# Designing a minibinder against a bacterial DUF5615 domain-containing protein

Target sequence: MKLLIDECVGPSVVRWLKEQNHDVVSIYDDFAGMKDVHVLQKSVTENRILITHDKDFGELIFKKKYQHCGILFLKLLDQQPTSTMRILERIITKHSNDLRNNFVIVTEVNIRIIKPQNSFEL

Starting binder: SEREREIMELIERIRGLKEEVERLAEKPDMSEEEVNRLLNLFSKYRVVKNAFLDAIFESEDEELLRFGEEAERLTVKVYERLEEIKRERNQ

Here is the predicted structure of the unmutated complex.
Amino acid sequence: MKLLIDECVGPSVVRWLKEQNHDVVSIYDDFAGMKDVHVLQKSVTENRILITHDKDFGELIFKKKYQHCGILFLKLLDQQPTSTMRILERIITKHSNDLRNNFVIVTEVNIRIIKPQNSFEL
Amino acid sequence: SEREREIMELIERIRGLKEEVERLAEKPDMSEEEVNRLLNLFSKYRVVKNAFLDAIFESEDEELLRFGEEAERLTVKVYERLEEIKRERNQ
Repeated sequence: MKLLIDECVGPSVVRWLKEQNHDVVSIYDDFAGMKDVHVLQKSVTENRILITHDKDFGELIFKKKYQHCGILFLKLLDQQPTSTMRILERIITKHSNDLRNNFVIVTEVNIRIIKPQNSFEL
Repeated sequence: SEREREIMELIERIRGLKEEVERLAEKPDMSEEEVNRLLNLFSKYRVVKNAFLDAIFESEDEELLRFGEEAERLTVKVYERLEEIKRERNQ
């Protein structure tokens, strides 16, 4: 899976995703300090699903109407790397086909998939 | 149903571990043995809690979702307590 991992998710999760043979770009490793709008633009340009803990991407998508190609927003109470990896493994195993072009919100107990509204943009 | 029985069993196991885990986490001055006991019980608690969260994931039962969130809040509380203890020992 082609992934862009936001800085807030951290290096242990990035390394784990690479060990699972995903095509991973890490903001933490390569682009530290990059602003959210540029992170989002990079994800669209490279056709990567963006994985983040940062709620501000919701504002970029729904208020500011920026384009995206899939965002997985991890709204977790427990943000420890091992807990994040367990949730990511579950989502990737069961919901990988739901990520592309969708804004996906995940908690420890639930998932919400927000599909784009795009009938007249085709 | 078998799923409902499995979920209820996990709830009982969480409740059985939660009381002692929470008591130890809230104790102001723990001996080294008590810290080790907390670590051991917390390890067991996390296994059962994670199995419960997996079983109720995407459930429509709001009480189950609330129980899962409360069980996760104890996990966070214990992590915070362990960080506090680590700071005290480094002084």

All structures and changes in binding described here are computed, not measured.

## Glu58→Leu and Leu65→Val

The binder's loop residue Glu58 hydrogen-bonds to target His95, lies against Ile111 and makes a backbone-to-backbone hydrogen bond with Val109. Binder Leu65, on helix 3, also touches Val109.

Swapping both weakens the modelled interaction, and the starting design remains the reference. No reliable pose emerges. The shorter valine may fail to reach Val109, but the two effects cannot be separated.

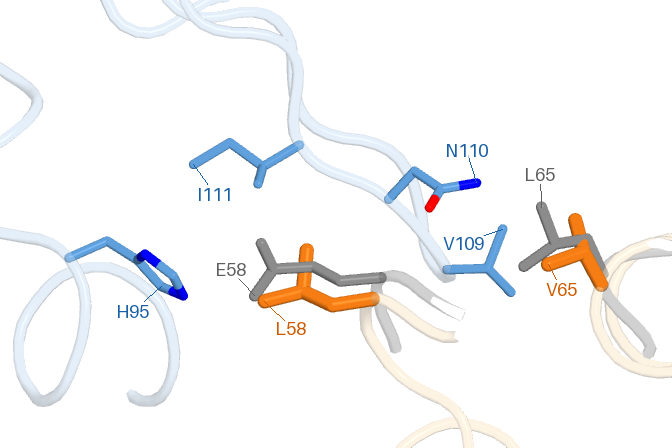
Glu58→Leu and Leu65→Val near target His95, Val109 and Ile111, with old side chains gray, new ones orange and target residues blue. The close-ups each come from a single predicted structure, whose polar contacts are dashed; the description keeps to bonds found in a majority of the models.

## Asn50→Asp and Glu72→Ser

On binder helix 2, Asn50 hydrogen-bonds to target Arg86. On helix 3, Glu72 presses against target Leu77, Asp78 and Glu108, close to both acids' charges.

The modelled interaction gets stronger, making this candidate the reference. Asp50 forms a salt bridge with Arg86, while Ser72 still touches Glu108 without repelling it. Both swaps plausibly improve the charge match, though their shares are unknown.

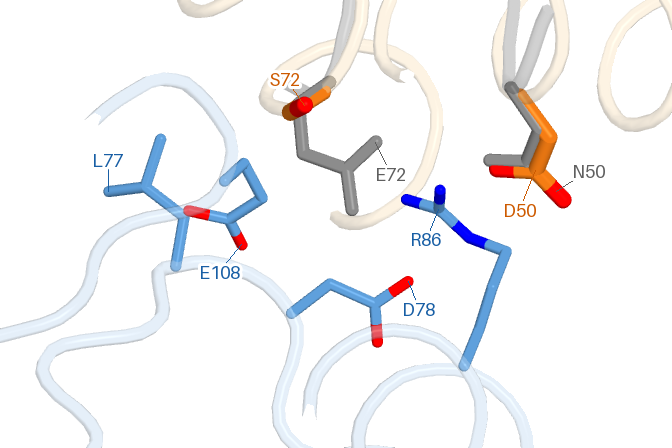
Asn50→Asp and Glu72→Ser with target Leu77, Asp78, Arg86 and Glu108.

## Leu53→Ala and Glu58→Asn

Leu53, on binder helix 2, rests against target Glu108, and Glu58 still meets target His95, Val109 and Ile111.

This pair makes the modelled interaction much weaker, with no dependable placement of the binder. Alanine may leave a gap beside Glu108, or asparagine may change the loop's shape.

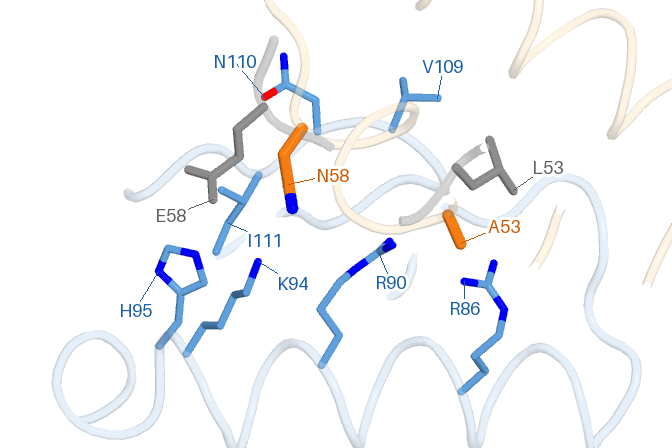
Leu53→Ala and Glu58→Asn laid onto the reference pose, near target His95, Val109 and Ile111.

## Leu65→Phe

Binder Leu65 contacts only Val109, in a target loop.

With phenylalanine here, the modelled interaction strengthens, and the swap is carried forward. The ring covers Asn110 as well as Val109, so it probably buries more of that loop.

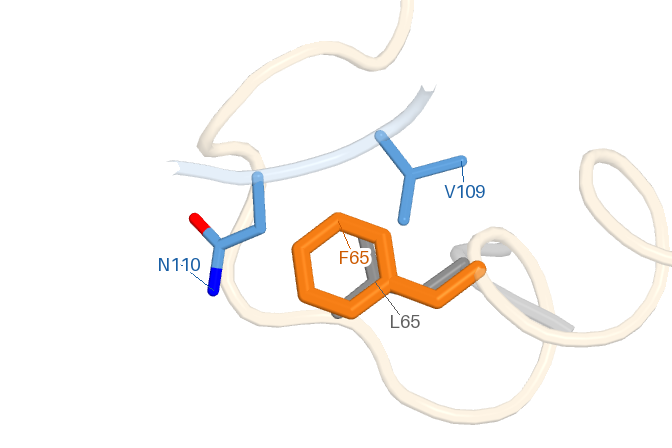
Leu65→Phe beside target Val109 and Asn110.

## Glu69→Gln and Tyr79→Leu

Both positions lie on binder helix 3, Glu69 against target Leu77 and Val109, and Tyr79 against target Gln80.

The result is a far weaker modelled interaction and an uncertain pose. Glutamine preserves size but removes a charge, while leucine gives up the aromatic ring. Either could be responsible.

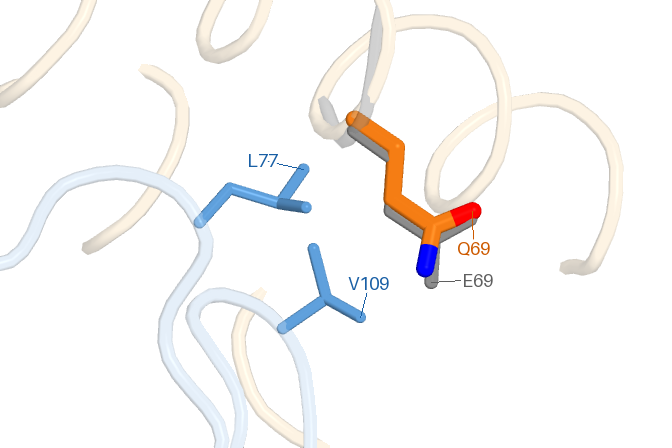
Glu69→Gln beside target Leu77 and Val109.

## Glu4→Leu, Glu58→Ala, Ala71→Leu and Val76→Ala

Binder Glu4, on helix 1, and Ala71, on helix 3, make no lasting target contact. Glu58 holds its hydrogen bonds to target His95 and Val109 and touches Ile111, while Val76, on helix 3, meets target Asp78.

Together these swaps strengthen the modelled interaction and give a new reference. Neither leucine engages the target, and Ala76 only grazes Leu77 and Asp78. Ala58 loses His95 and Ile111 but keeps the backbone bond to Val109, so the glutamate side chain appears dispensable. The contacts do not explain the gain.

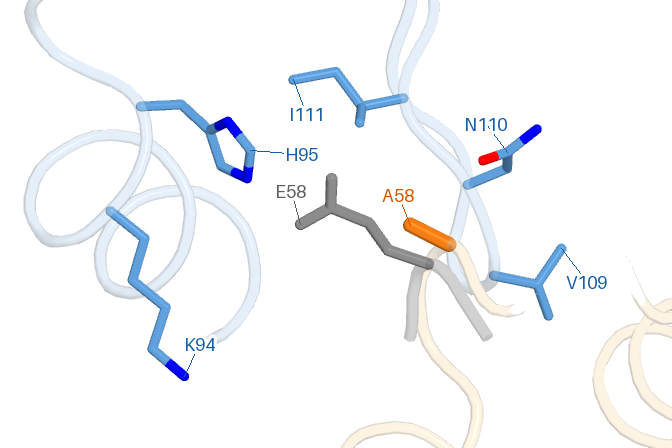
Glu58→Ala near target His95, Val109 and Ile111.

## Asp50→Asn, Leu53→Ile, Phe57→Met and Arg73→Lys

In the binder, Asp50 pairs with target Arg86, Leu53 touches Glu108, and Arg73 on helix 3 touches Leu77. The loop residue Phe57 nestles against target Arg90 and the stretch from Glu108 to Ile111.

The modelled interaction weakens sharply, and no convincing pose remains. Each swap looks conservative, but together they remove a salt bridge and a well-surrounded ring, both plausible costs.

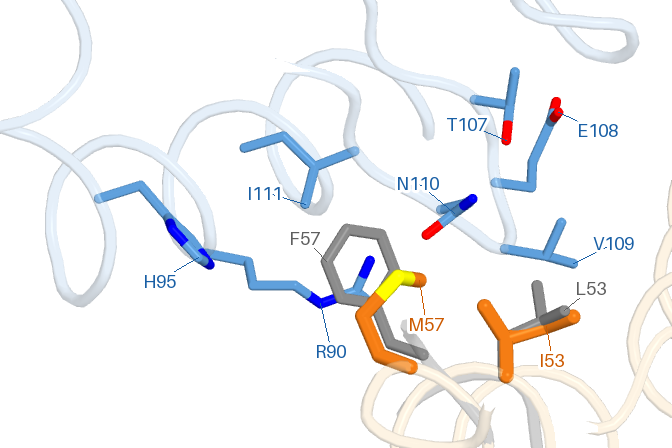
Phe57→Met and Leu53→Ile laid onto the reference pose, near target Arg90 and Glu108 to Ile111.

## Phe65→Leu and Ala76→Val

This candidate restores two starting residues. Binder Phe65 covers target Val109 and Asn110, while Ala76 brushes Leu77 and Asp78.

The modelled interaction is essentially unchanged, and the reference stays. Leu65 loses Asn110, and Val76 sits more firmly on Leu77 and Asp78. Elsewhere, binder Leu53 loses target Glu108, and binder Glu69 and Ser72 lose Leu77. Gains and losses may simply cancel.

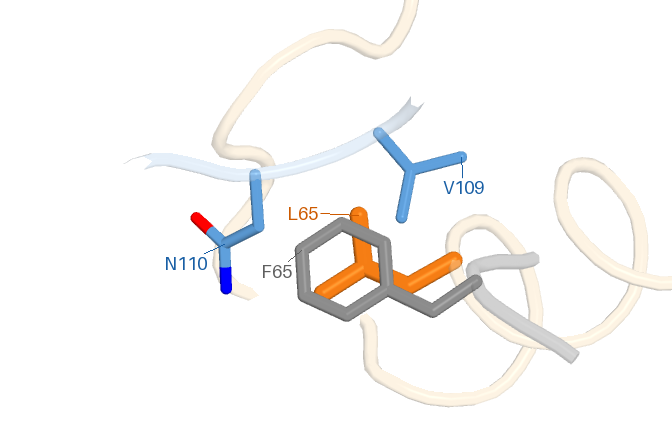
Phe65→Leu beside target Val109 and Asn110.

## Asp54→Trp

From binder helix 2, Asp54 forms salt bridges with target Arg86 and Arg90.

Tryptophan leaves the modelled interaction far weaker, without a trustworthy pose. The likely reason is that a bulky neutral ring cannot replace a compact carboxylate between these arginines.

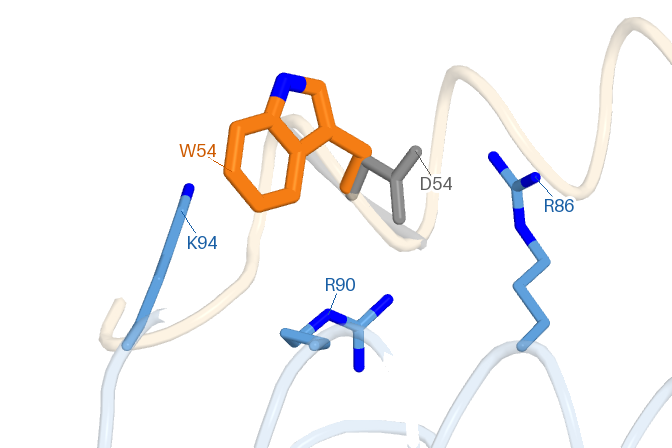
Asp54→Trp laid onto the reference pose, near target Arg86, Arg90 and Lys94.

## Asp50→Gln

Binder Asp50 lies against target Arg86 and pairs with its charge.

The modelled interaction gets weaker. Gln50 keeps the contact but loses the salt bridge, and a new one between binder Lys49 and target Asp78 does not make up the difference. This single swap suggests that negative charge matters at position 50.

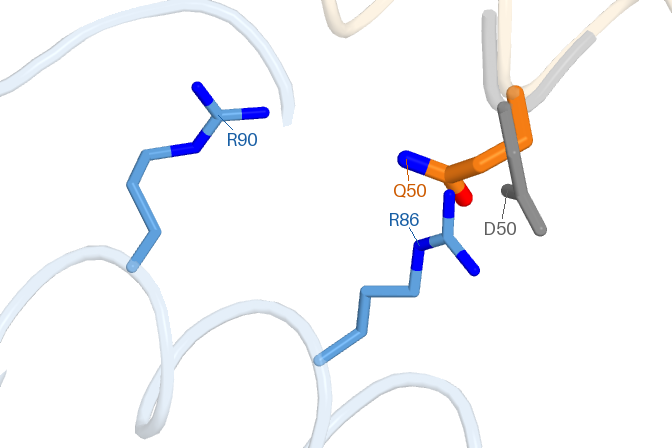
Asp50→Gln beside target Arg86 and Arg90.

## Phe57→Tyr

This swap adds a hydroxyl to the binder ring lying against target Arg90 and Glu108 to Ile111.

A much weaker modelled interaction follows. Tyr57 gains a hydrogen bond to His95 and keeps most neighbours, but loses Glu108. Accommodating the hydroxyl may shift the ring, or burying it may cost more than the new bond repays.

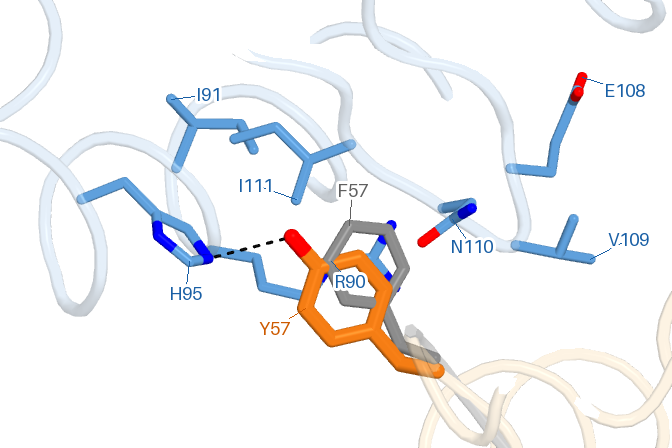
Phe57→Tyr among target Arg90, His95 and Glu108 to Ile111.

## Phe65→Trp

Binder Phe65 spans target Val109 and Asn110.

The larger ring weakens the modelled interaction. Trp65 keeps both contacts and adds a hydrogen bond to the Val109 backbone, so the contacts alone do not account for the decline. The indole may be too bulky to settle comfortably.

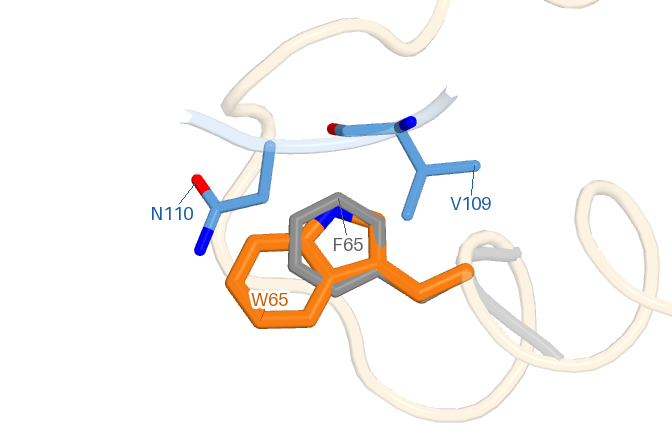
Phe65→Trp beside target Val109 and Asn110.

## Glu69→Trp

Binder Glu69 leans on the hydrophobic target residues Leu77 and Val109.

Here the modelled interaction becomes far weaker. Trp69 touches the same residues, leaving the cause unclear. The earlier glutamine candidate also lacked this charge, which may therefore matter, although that candidate changed Tyr79 too.

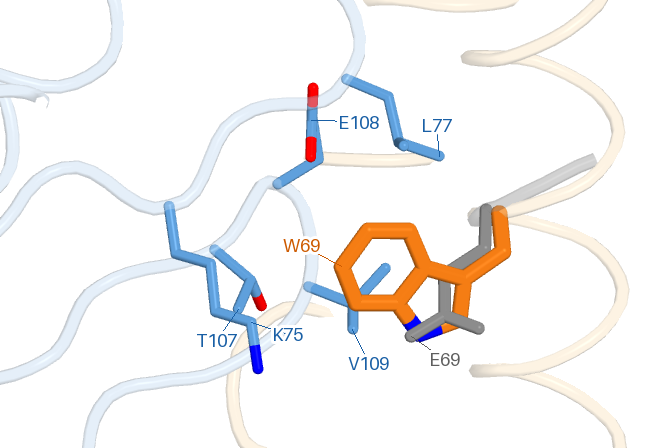
Glu69→Trp near target Leu77, Glu108 and Val109.

## Phe57→Arg

Binder Phe57 is again the site, with its ring between target Arg90 and Glu108 to Ile111.

Arginine greatly weakens the modelled interaction, and the binder finds no well-defined position. A flexible, positive side chain probably suits neither the hydrophobic Val109 and Ile111 nor the like-charged Arg90.

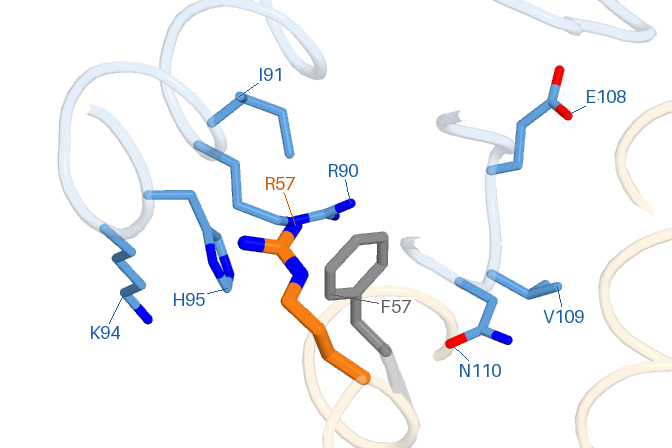
Phe57→Arg laid onto the reference pose, near target Arg90, Ile91 and Val109.

## Leu53→Val, Asp54→Glu, Phe57→Pro and Ala76→Phe

Binder Leu53 touches target Glu108, Asp54 bridges Arg86 and Arg90, Phe57 sits against Arg90 and Glu108 to Ile111, and Ala76 skims Leu77 and Asp78.

The modelled interaction is much weaker and the pose unresolved. Proline removes the aromatic ring and constrains the loop beside the backbone bond to Val109. That makes it a likely contributor, though the other swaps may share the cost.

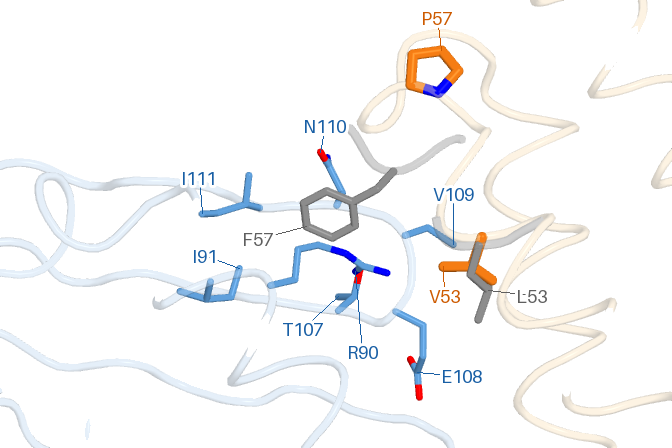
Phe57→Pro and Leu53→Val laid onto the reference pose, near target Arg90 and Glu108 to Ile111.

## Asp50→Glu, Leu53→Val, Phe57→Thr and Ala58→Glu

Binder Asp50 pairs with target Arg86, Leu53 meets Glu108, Phe57 contacts Arg90 and Glu108 to Ile111, and Ala58 bonds to the Val109 backbone.

These swaps weaken the modelled interaction drastically, leaving no credible pose. Earlier references accommodated Glu58, so suspicion falls on the others, especially a threonine too small to fill the ring's place.

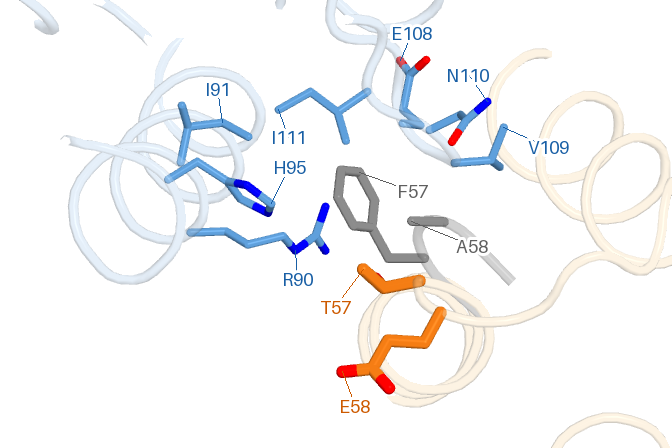
Phe57→Thr and Ala58→Glu laid onto the reference pose, near target Arg90, His95 and Val109.

## The overall best design and what the target wants

The best design is the sixth candidate, carrying Glu4→Leu, Asn50→Asp, Glu58→Ala, Leu65→Phe, Ala71→Leu, Glu72→Ser and Val76→Ala. Its modelled interaction is far stronger than the starting design's, and its interface is confidently predicted.

Final binder: SERLREIMELIERIRGLKEEVERLAEKPDMSEEEVNRLLNLFSKYRVVKDAFLDAIFASEDEELFRFGEELSRLTAKVYERLEEIKRERNQ

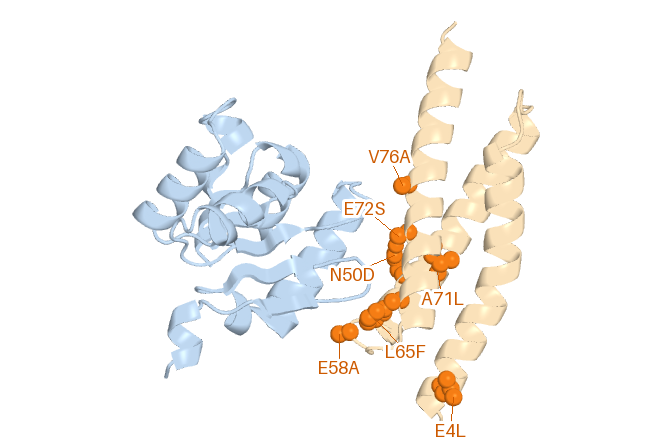
The final complex, with the target pale blue, the binder pale orange and side chains that differ from the start as orange spheres.

The predictions favor aspartates at binder positions 50 and 54, facing target Arg86 and Arg90. Near target Asp78 and Glu108, they favor a small neutral residue over glutamate at binder position 72, although that swap was never tried alone.

Around target Glu108 to Ile111, the preference is for close, largely nonpolar packing from binder Ile56, Phe57 and Phe65, plus a backbone hydrogen bond from position 58, where alanine suffices. Every candidate replacing Phe57 has a far weaker modelled interaction, whereas position 65 also tolerates leucine. Binder Leu53, Glu69, Arg73 and Tyr79 complete the interface and seem worth keeping, though only Glu69 was swapped by itself.

The predictions argue against tryptophan at binder positions 54, 65 and 69, against losing the acids that face the arginines, and against adding a hydroxyl or positive charge at position 57. An extra hydrogen bond is no guarantee of stronger predicted binding on this surface.